Redesigning a nanobody interface against a DUF2538 family protein

The target was a DUF2538 family protein from an unclassified member of the bacterial genus Fictibacillus; the sequence used may be a single domain of it. The binder was a nanobody, a single antibody domain that recognizes its target mainly through three loops, CDR1, CDR2 and CDR3. Residues are numbered sequentially along each chain as shown.

Target sequence: MYFTNKSHYENYELLMSKYDEGVQYEASIYIAAVPEIFNAIDLSKLDSSSPLFALTSWNDVEEKHEFTAAQLTGATRRMCELGLSLYNGYSANLDEILSSVIDEKMVRVLFQAMKIRTVNFRYETV

Starting nanobody sequence: QVQLQESGGGLVQAGGSLRLSCAASGTIDGILNSGWYRQAPGKEREFVATILDSGRTYYADSVKGRFTISRDNAKNTVYLQMNSLKPEDTAVYYCAVVVYRGGRKRYWGQGTQVTVSS

Folding the sequences together gives this model.
């Protein structure tokens, strides 16, 4: 399984310890564990839903959660949107995500998260 | 296969201490991360503490400052030192380990009962 660095791996294992059930949690946790994203999360405010929700606020006009945490960049915000989409079907635009996330390590993260989410993907069948 | 054996549970009065142990056996090479969980009657199992292969630790807010996780690598044993116990700590305590062998797998112990009386 791909990790950008040791911190990404350790953040992932920490969060997996707290939630650990099912590919929807696992895929969103893998995104949340990216150091730039994880460092924006207040661990004391985590609930039973994906840790990515801690980076959102409710938008009354759009009637949806939006990633408003000040530490997020355009690229990391789009990564978080994919993470919530993999978790519960949060509406996200794949064209915007793939256009904004251009760093090779972060692109590898996006594909790895989708691999985690799939229930029928096997390494030996690729 | 990894087998986990918890021990050290029992009945203790509020304010008391217990030390839980979790000994790992079987195919134990590649155990990277260990943790403690608990389940009170009628509730879902909840996270208590974890220790990573680096020695980095994390605790649930409800136990911070009272509980300490540690590991003895020579014995393949993980410990949970529980101080200042409260009736709310009453639960079955489970240890778990994570192994990366062809994928990420978590193995669970059978649990040990901790009862804290007032």
């Amino acid at each position: 399984m791909y990790f950008t660095n040791k911190s990404h791996y350790e953040n992932y294992e920490l969060l997996m310890s707290k939630y650990d059930e099912g590919v929807q949690y696992e895929a969103s946790i893998y995104i949340a564990a990216v150091p730039e994203i994880f460092n924006a999360i207040d661990l004391s405010k985590l609930d039973s839903s994906s840790p990515l929700f801690a980076l959102t606020s409710w938008n009354d006009v759009e009637e949806k959660h939006e990633f408003t945490a000040a530490q997020l960049t355009g690229a990391t915000r789009r990564m978080c949107e994919l993470g919530l989409s993999l978790y519960n079907g949060y509406s996200a635009n794949l064209d915007e995500i793939l256009s904004s996330v251009i760093d090779e390590k972060m692109v590898r993260v996006l594909f790895q998260a989708m691999k985690i989410r799939t229930v029928n993907f096997r390494y030996e069948t690729v | 296969q990894v087998q986990l054996q918890e021990s050290g549970g029992g009945l203790v009065q509020a304010g008391g201490s217990l030390r839980l142990s979790c000994a790992a056996s079987g195919t134990i090479d590649g155990i990277l991360n260990s943790g403690w969980y608990r389940q009170a009657p009628g509730k879902e199992r909840e996270f208590v503490a974890t220790i990573l292969d680096s020695g980095r630790t994390y605790y649930a807010d409800s136990v911070k400052g009272r509980f300490t996780i540690s590991r003895d690598n020579a014995k393949n044993t993980v410990y949970l030192q529980m101080n200042s116990l409260k009736p709310e700590d009453t639960a079955v305590y489970y240890c778990a380990v994570v192994v990366y062998r062809g994928g990420r797998k978590r193995y669970w112990g059978q649990g040990t009962q901790v009862t804290v009386s007032s």

The site lay largely on a helical stretch of the target running from Tyr9 to Tyr19, with Asp20 just beyond it. It mixed acidic residues (Glu10, Glu13, Asp20) with greasier ones (Leu14, Met16). In the starting design, CDR2 faced Glu10 and Leu14, CDR3 reached Glu13, Met16 and Asp20, and the framework residues Tyr37 and Phe47 sat near Ser17 and Lys18.

Both the structures and the outcomes were computed, the effects being judged from interface scores and never tested by experiment. Each variant was built from the working design, meaning the best so far, and replaced it only if it ranked higher.

1. The first variant carried two CDR2 substitutions, Ser54Gly and Arg56Asn. It ranked far lower than the starting design, which remained the working design. Ser54 had hydrogen-bonded to target Glu10, and Arg56 had packed against the same residue and formed a salt bridge with it. The variant's own placement could not be modelled with confidence, so its new contacts are unknown. Asparagine is uncharged, so losing the attraction to Glu10 probably contributed.

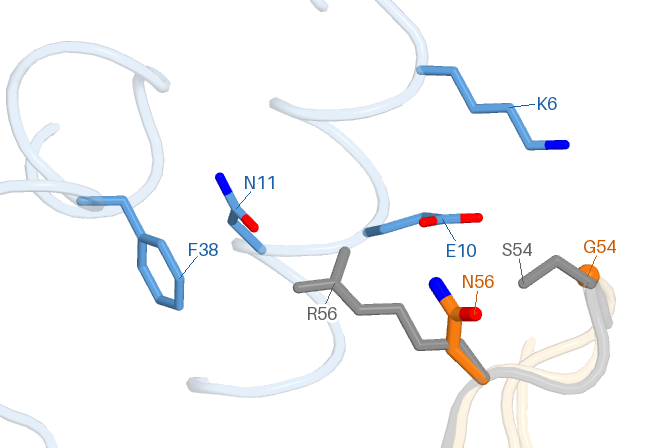
Ser54Gly and Arg56Asn laid onto the earlier pose, with the old side chains in gray, the new ones in orange and target residues Lys6, Glu10, Asn11 and Phe38 in blue. The close-ups each come from a single predicted structure, whose polar contacts are dashed; only those that persist from model to model count as bonds in the text.

2. Next came Ser54Gly again, this time with Val98Thr in CDR3. The pair was predicted to bind worse, and the working design did not change. Ser54 had supplied a hydrogen bond to Glu10, while Val98 had only grazed Glu13. Glycine has no side chain with which to replace the serine's polar contact, a likely part of the loss. The model was too uncertain to show what Thr98 did.

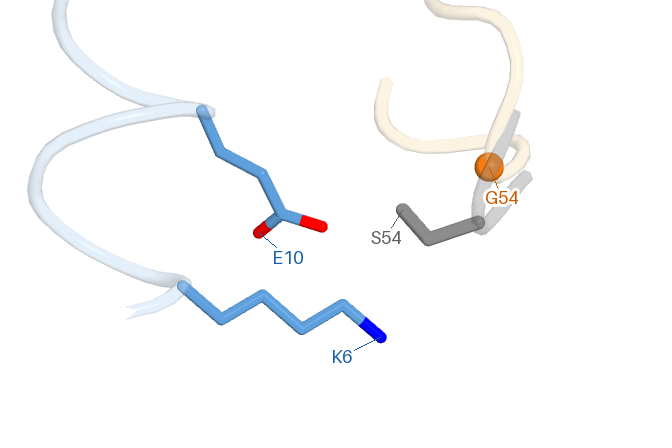
Ser54Gly beside target residues Lys6 and Glu10.

3. Arg56His and Tyr59Gln, both in CDR2, made up the third variant. These substitutions were predicted to be strongly deleterious and were not kept. Arg56 had held Glu10 through packing and a salt bridge; Tyr59 had no steady contact with the target. Histidine is mostly uncharged at neutral pH, so it was probably a poorer partner for Glu10. No reliable pose emerged to show the new contacts.

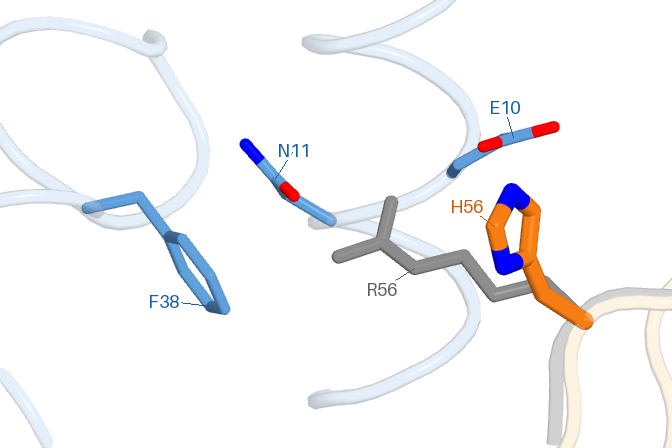
Arg56His laid onto the earlier pose, near target residues Glu10, Asn11 and Phe38.

4. Two CDR3 positions changed together in Tyr100Ser and Arg106Lys. The variant ranked lower, leaving the working design in place. Tyr100 had packed on Glu13 and hydrogen-bonded to it. Arg106 had formed a salt bridge with Asp20, packed on it, and hydrogen-bonded to the backbone of Met16. Lysine kept the positive charge, but serine is far smaller than tyrosine and has no ring, which may have cost packing at Glu13. The two effects cannot be separated.

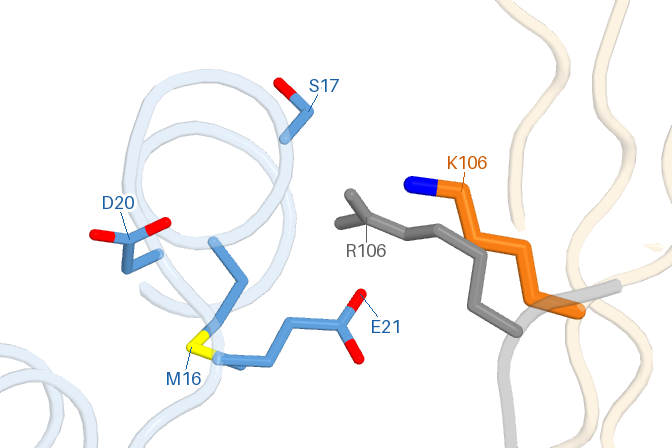
Arg106Lys beside target residues Met16, Ser17, Asp20 and Glu21.

5. In CDR2, Leu52Met was combined with Tyr58Val. The modelled interaction became much weaker, and neither substitution was carried forward. Leu52 had packed on Glu10 and Tyr58 on Leu14. Methionine is also nonpolar, whereas valine is much smaller than tyrosine and lacks its ring, so poorer cover over Leu14 is a reasonable suspicion. With no dependable pose, it remains one.

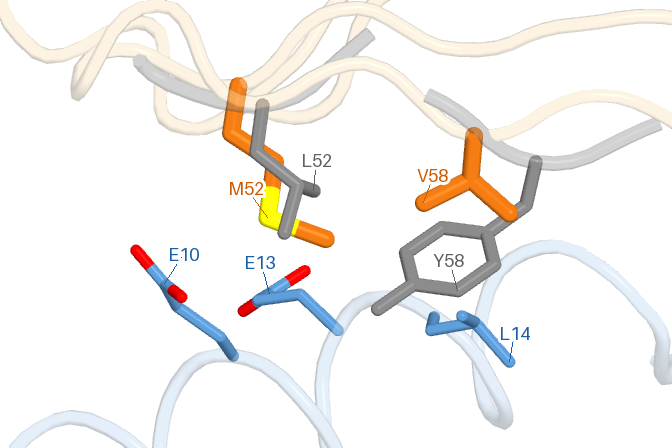
Leu52Met and Tyr58Val beside target residues Glu10, Glu13 and Leu14.

6. The sixth variant paired Arg56Glu with Tyr58Phe. It ranked far below the working design, which was retained. Arg56 had been the positive partner of Glu10, and Tyr58 had packed on Leu14. Glutamate would have set a negative charge near another negative charge, and repulsion probably hurt. Phenylalanine kept an aromatic ring at position 58, but its own effect was hidden by the change beside it.

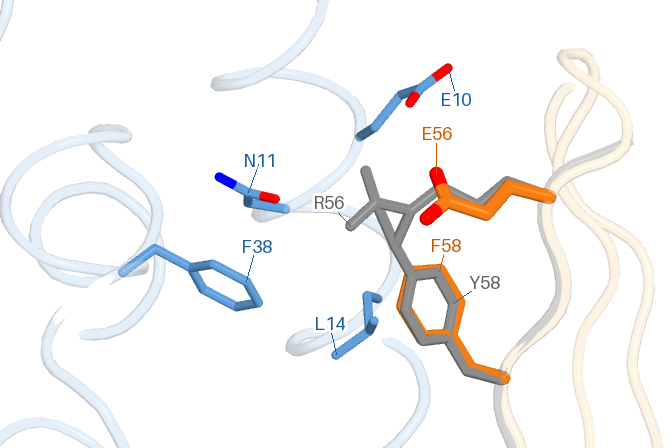
Arg56Glu and Tyr58Phe laid onto the earlier pose, near target residues Glu10, Asn11, Leu14 and Phe38.

7. Tyr58Phe appeared again, now alongside Arg56Met. This combination too was predicted to bind far worse, so the starting design was still the working design. The same contacts were at stake: Arg56 with Glu10, and Tyr58 with Leu14. Methionine is neutral and brings no repulsion, but it cannot form a salt bridge either, which may explain part of the drop. The new arrangement could not be modelled reliably.

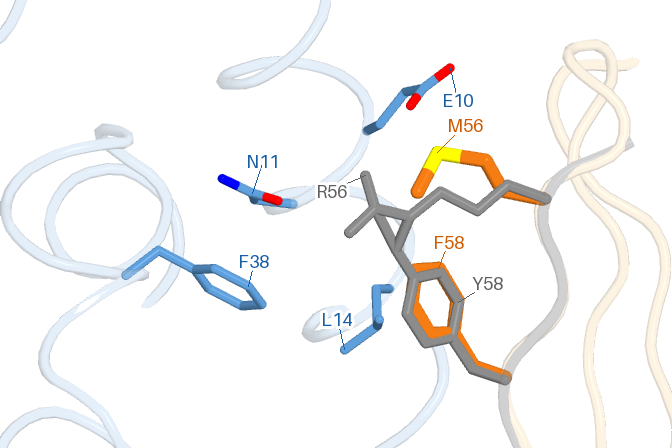
Arg56Met and Tyr58Phe laid onto the earlier pose, near target residues Glu10, Asn11, Leu14 and Phe38.

8. Asp29Ser in CDR1 was joined with Tyr58Trp in CDR2. The variant ranked higher and became the new working design. Tyr58 had packed on Leu14 alone; Trp58 packed on Leu14, Leu15, Lys18, Leu43 and Leu46. Tryptophan's larger aromatic surface probably suited this leucine-rich patch. Position 29 had no steady contact before or after, so the contacts suggest no role for it, though it was not tested alone. Leu32, itself unchanged, now packed on Glu13.

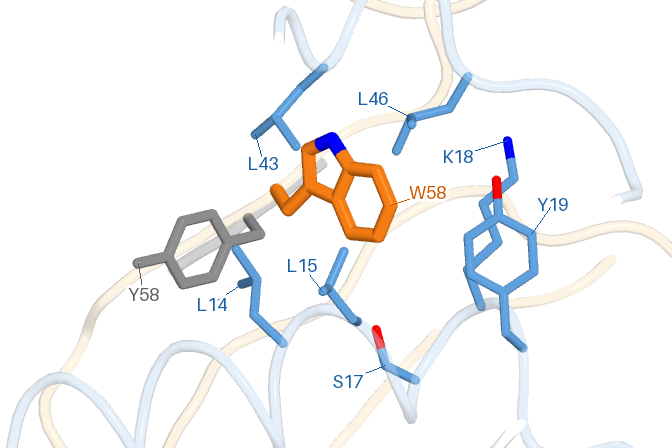
Tyr58Trp beside target residues Leu14, Leu15, Ser17, Lys18, Tyr19, Leu43 and Leu46.

9. Leu32Glu in CDR1 and Thr50Ser in CDR2 were tried on the new working design. Together they were predicted to be about neutral, and they were not carried forward. Leu32 had packed on Glu13, whereas Glu32 hydrogen-bonded to Tyr9. Thr50 had packed on Ser17, and Ser50 hydrogen-bonded to it instead. Asn33 and Tyr100 also gained hydrogen bonds around Glu13 and Ser17. Perhaps the new polar contacts merely offset the lost packing.

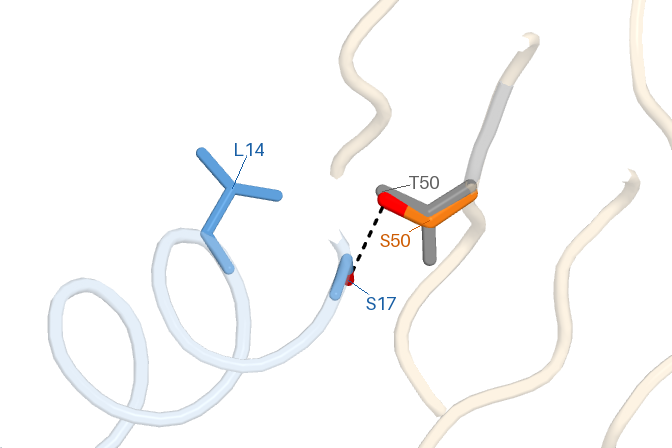
Thr50Ser beside target residues Leu14 and Ser17.

10. This variant combined Leu32Val in CDR1 with Leu52His in CDR2. It ranked far lower, and the working design stood. Leu32 had packed on Glu13, and Leu52 now packed on Glu10, Glu13 and Leu14. Valine is only a little smaller than leucine and still nonpolar, while histidine is more polar and probably a poorer match for Leu14. Without a trustworthy pose, the blame cannot be divided.

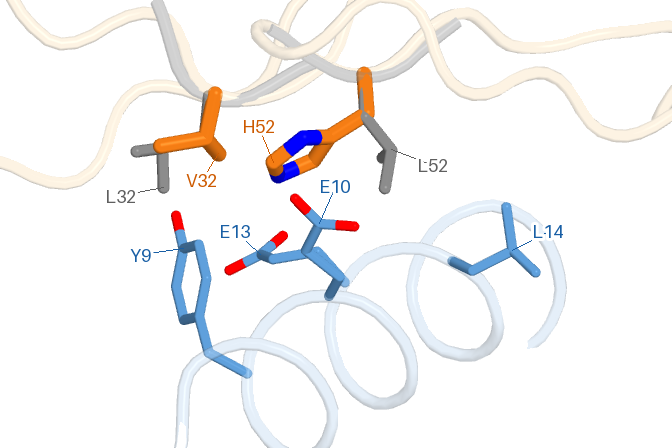
Leu32Val and Leu52His laid onto the earlier pose, near target residues Tyr9, Glu10, Glu13 and Leu14.

11. Neighboring CDR2 residues were altered by Arg56Met and Thr57Met. The pair was predicted to be strongly deleterious and was dropped. In this working design Arg56 hydrogen-bonded to Asn11, while Thr57 made only slight contact with Leu14. Methionine's nonpolar side chain is a poor substitute for arginine beside a polar residue such as Asn11, which may account for some of the loss. What Met57 contributed is unclear.

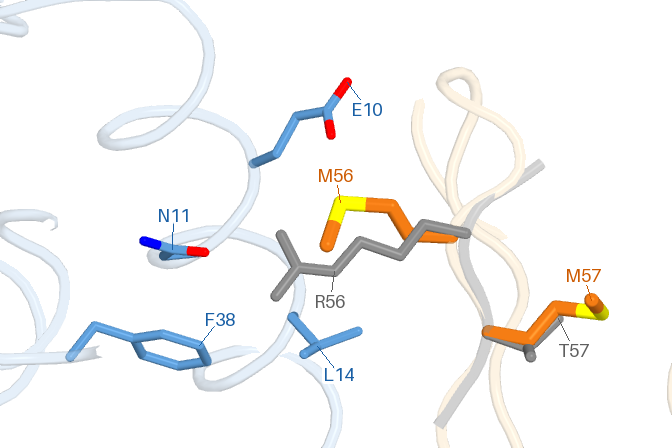
Arg56Met and Thr57Met laid onto the earlier pose, near target residues Glu10, Asn11, Leu14 and Phe38.

12. Asn33Ser in CDR1 was introduced with Val98Ala in CDR3. The variant was predicted to bind better and took over as the working design. Asn33 had hydrogen-bonded to Glu13; Ser33 kept that bond and packed on Glu13 as well. Val98 had no steady contact, and Ala98 touched Glu13 only lightly. Both new residues are smaller, which may have allowed a closer fit around Glu13, but these modest changes do not fully explain the gain or say which substitution drove it.

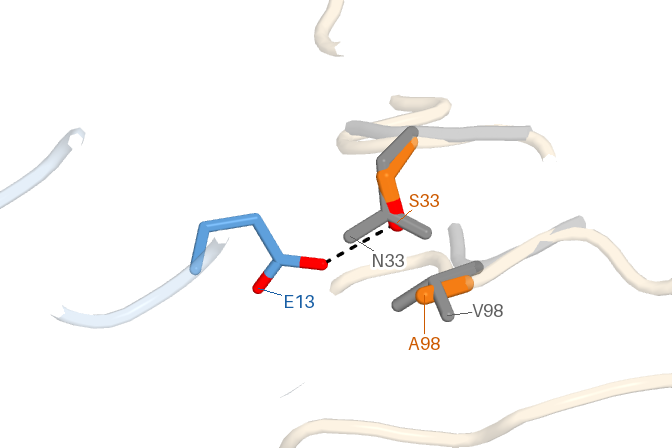
Asn33Ser and Val98Ala beside target residue Glu13.

13. Both CDR3 arginines were replaced, by Arg104Leu and Arg106Lys. The modelled interaction weakened greatly, and the working design was kept. Arg104 had formed salt bridges with Glu13 and Asp20 and packed on Met16. Arg106 had packed on Asp20 and hydrogen-bonded to the backbone of Ser17. Leucine carries no charge to pair with the two acids, a probable reason for much of the loss, although Arg106Lys may have added to it.

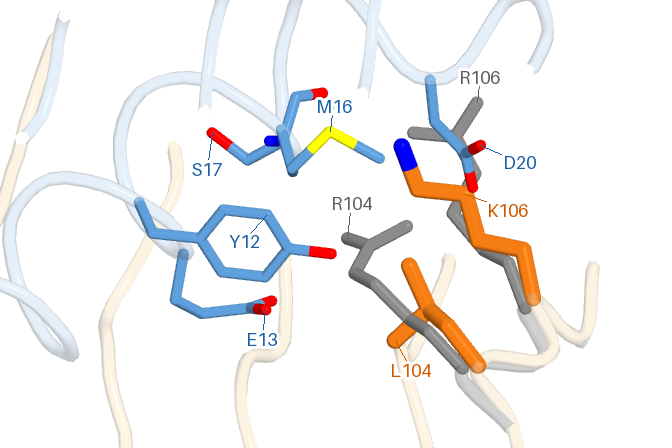
Arg104Leu and Arg106Lys laid onto the earlier pose, near target residues Tyr12, Glu13, Met16, Ser17 and Asp20.

14. Lysine was placed at two positions by Leu32Lys in CDR1 and Arg56Lys in CDR2. The variant ranked far lower and was set aside. Leu32 had packed on Glu13; Lys32 shifted to Tyr9, packing on it and hydrogen-bonding through its own backbone. Arg56 had joined a salt bridge to Glu10 with a hydrogen bond to Asn11, but Lys56 made only faint contact with Glu10. Tyr100 regained contact with Glu13, yet Arg104 lost its salt bridge to Asp20. Positive charge alone was apparently not enough at position 56.

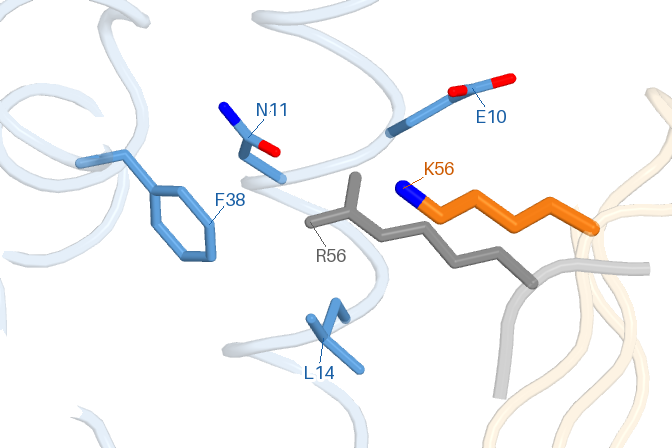
Arg56Lys beside target residues Glu10, Asn11, Leu14 and Phe38.

15. Ser33Glu in CDR1 accompanied Arg104Phe in CDR3. This double change was predicted to bind far worse, so the working design held. Ser33 had packed on Glu13 and hydrogen-bonded to it, and Arg104 had bridged Glu13 and Asp20 while packing on Met16. The variant added a negative charge near Glu13 and removed a positive one, so poorer charge balance is the likely cause. No credible pose was available to check this.

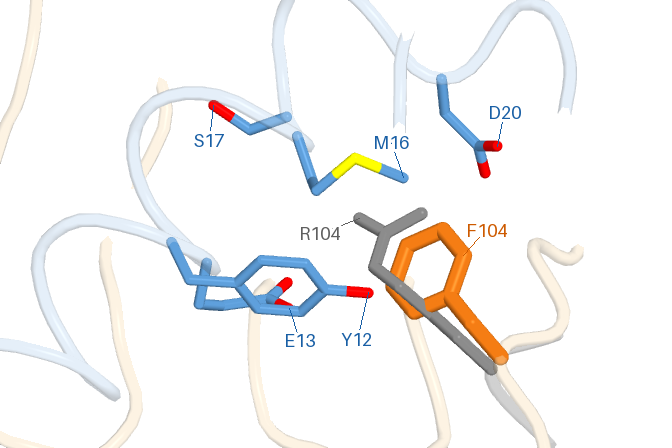
Arg104Phe laid onto the earlier pose, near target residues Tyr12, Glu13, Met16, Ser17 and Asp20.

16. Leu52Arg and Asp53Met altered adjacent CDR2 residues. The variant ranked far below the working design and was rejected. Leu52 had packed on Glu10, Glu13 and Leu14, while Asp53 had only brushed Tyr9. Arginine might seem suited to the two glutamates, but its charge is a poor match for Leu14, which may have mattered more. The pose was too uncertain to settle the point.

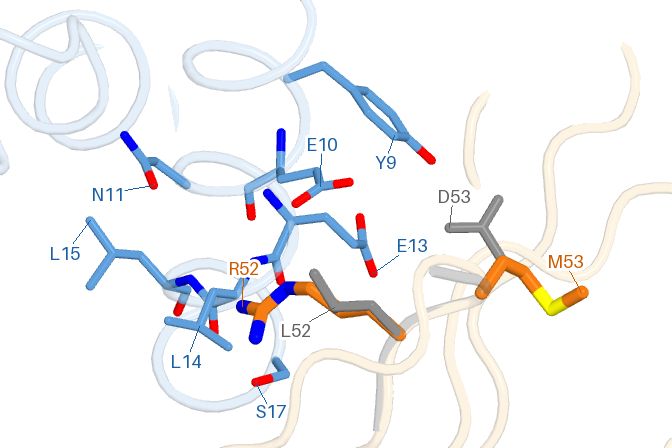
Leu52Arg and Asp53Met laid onto the earlier pose, near target residues Tyr9, Glu10, Asn11, Glu13, Leu14, Leu15 and Ser17.

The best design overall was therefore the one carrying Asp29Ser, Asn33Ser, Tyr58Trp and Val98Ala. It ranked far higher than the starting design, and its interface was modelled with confidence.

Final nanobody sequence: QVQLQESGGGLVQAGGSLRLSCAASGTISGILSSGWYRQAPGKEREFVATILDSGRTWYADSVKGRFTISRDNAKNTVYLQMNSLKPEDTAVYYCAVAVYRGGRKRYWGQGTQVTVSS

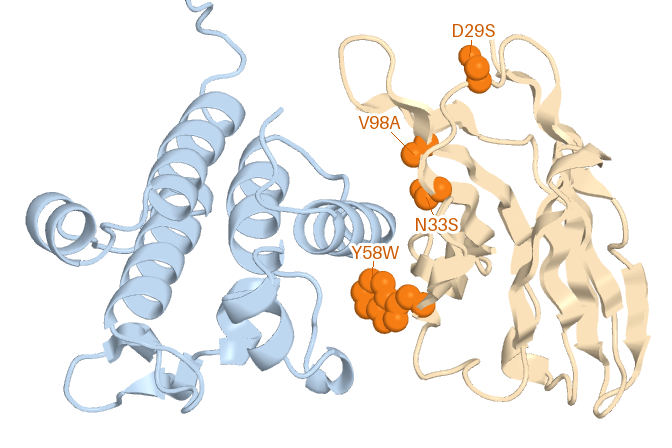
The whole final complex, with the target in pale blue, the binder in pale orange, and the side chains that differ from the start as orange spheres.

What this target wants from a binder, as far as the predictions show, is positive charge for its acids and a broad nonpolar surface for its leucines. They favor arginine at position 56, facing Glu10 and Asn11: every replacement tried there, lysine included, ranked far lower, though always with a second substitution. They also favor arginine at 104, between Glu13 and Asp20, and probably at 106, where lysine was tested only in company.

Tryptophan at 58 is the favored cover for Leu14, Leu15, Leu43 and Leu46, and leucine at 52 should stay, since methionine, histidine and arginine all appeared in much weaker variants. Small polar residues suit the spots beside the glutamates: serine at 33 and, more tentatively, at 54. Position 32 looks more tolerant, as glutamate there was part of a neutral pair. Tyr37 and Phe47 were never varied, so their contacts with Ser17 and Lys18 are best left alone.

The predictions advise against adding negative charge near Glu10 or Glu13 through positions 56 or 33, and against uncharged residues at 56 or 104. Because every variant changed two residues, single substitutions would be the clearest next test.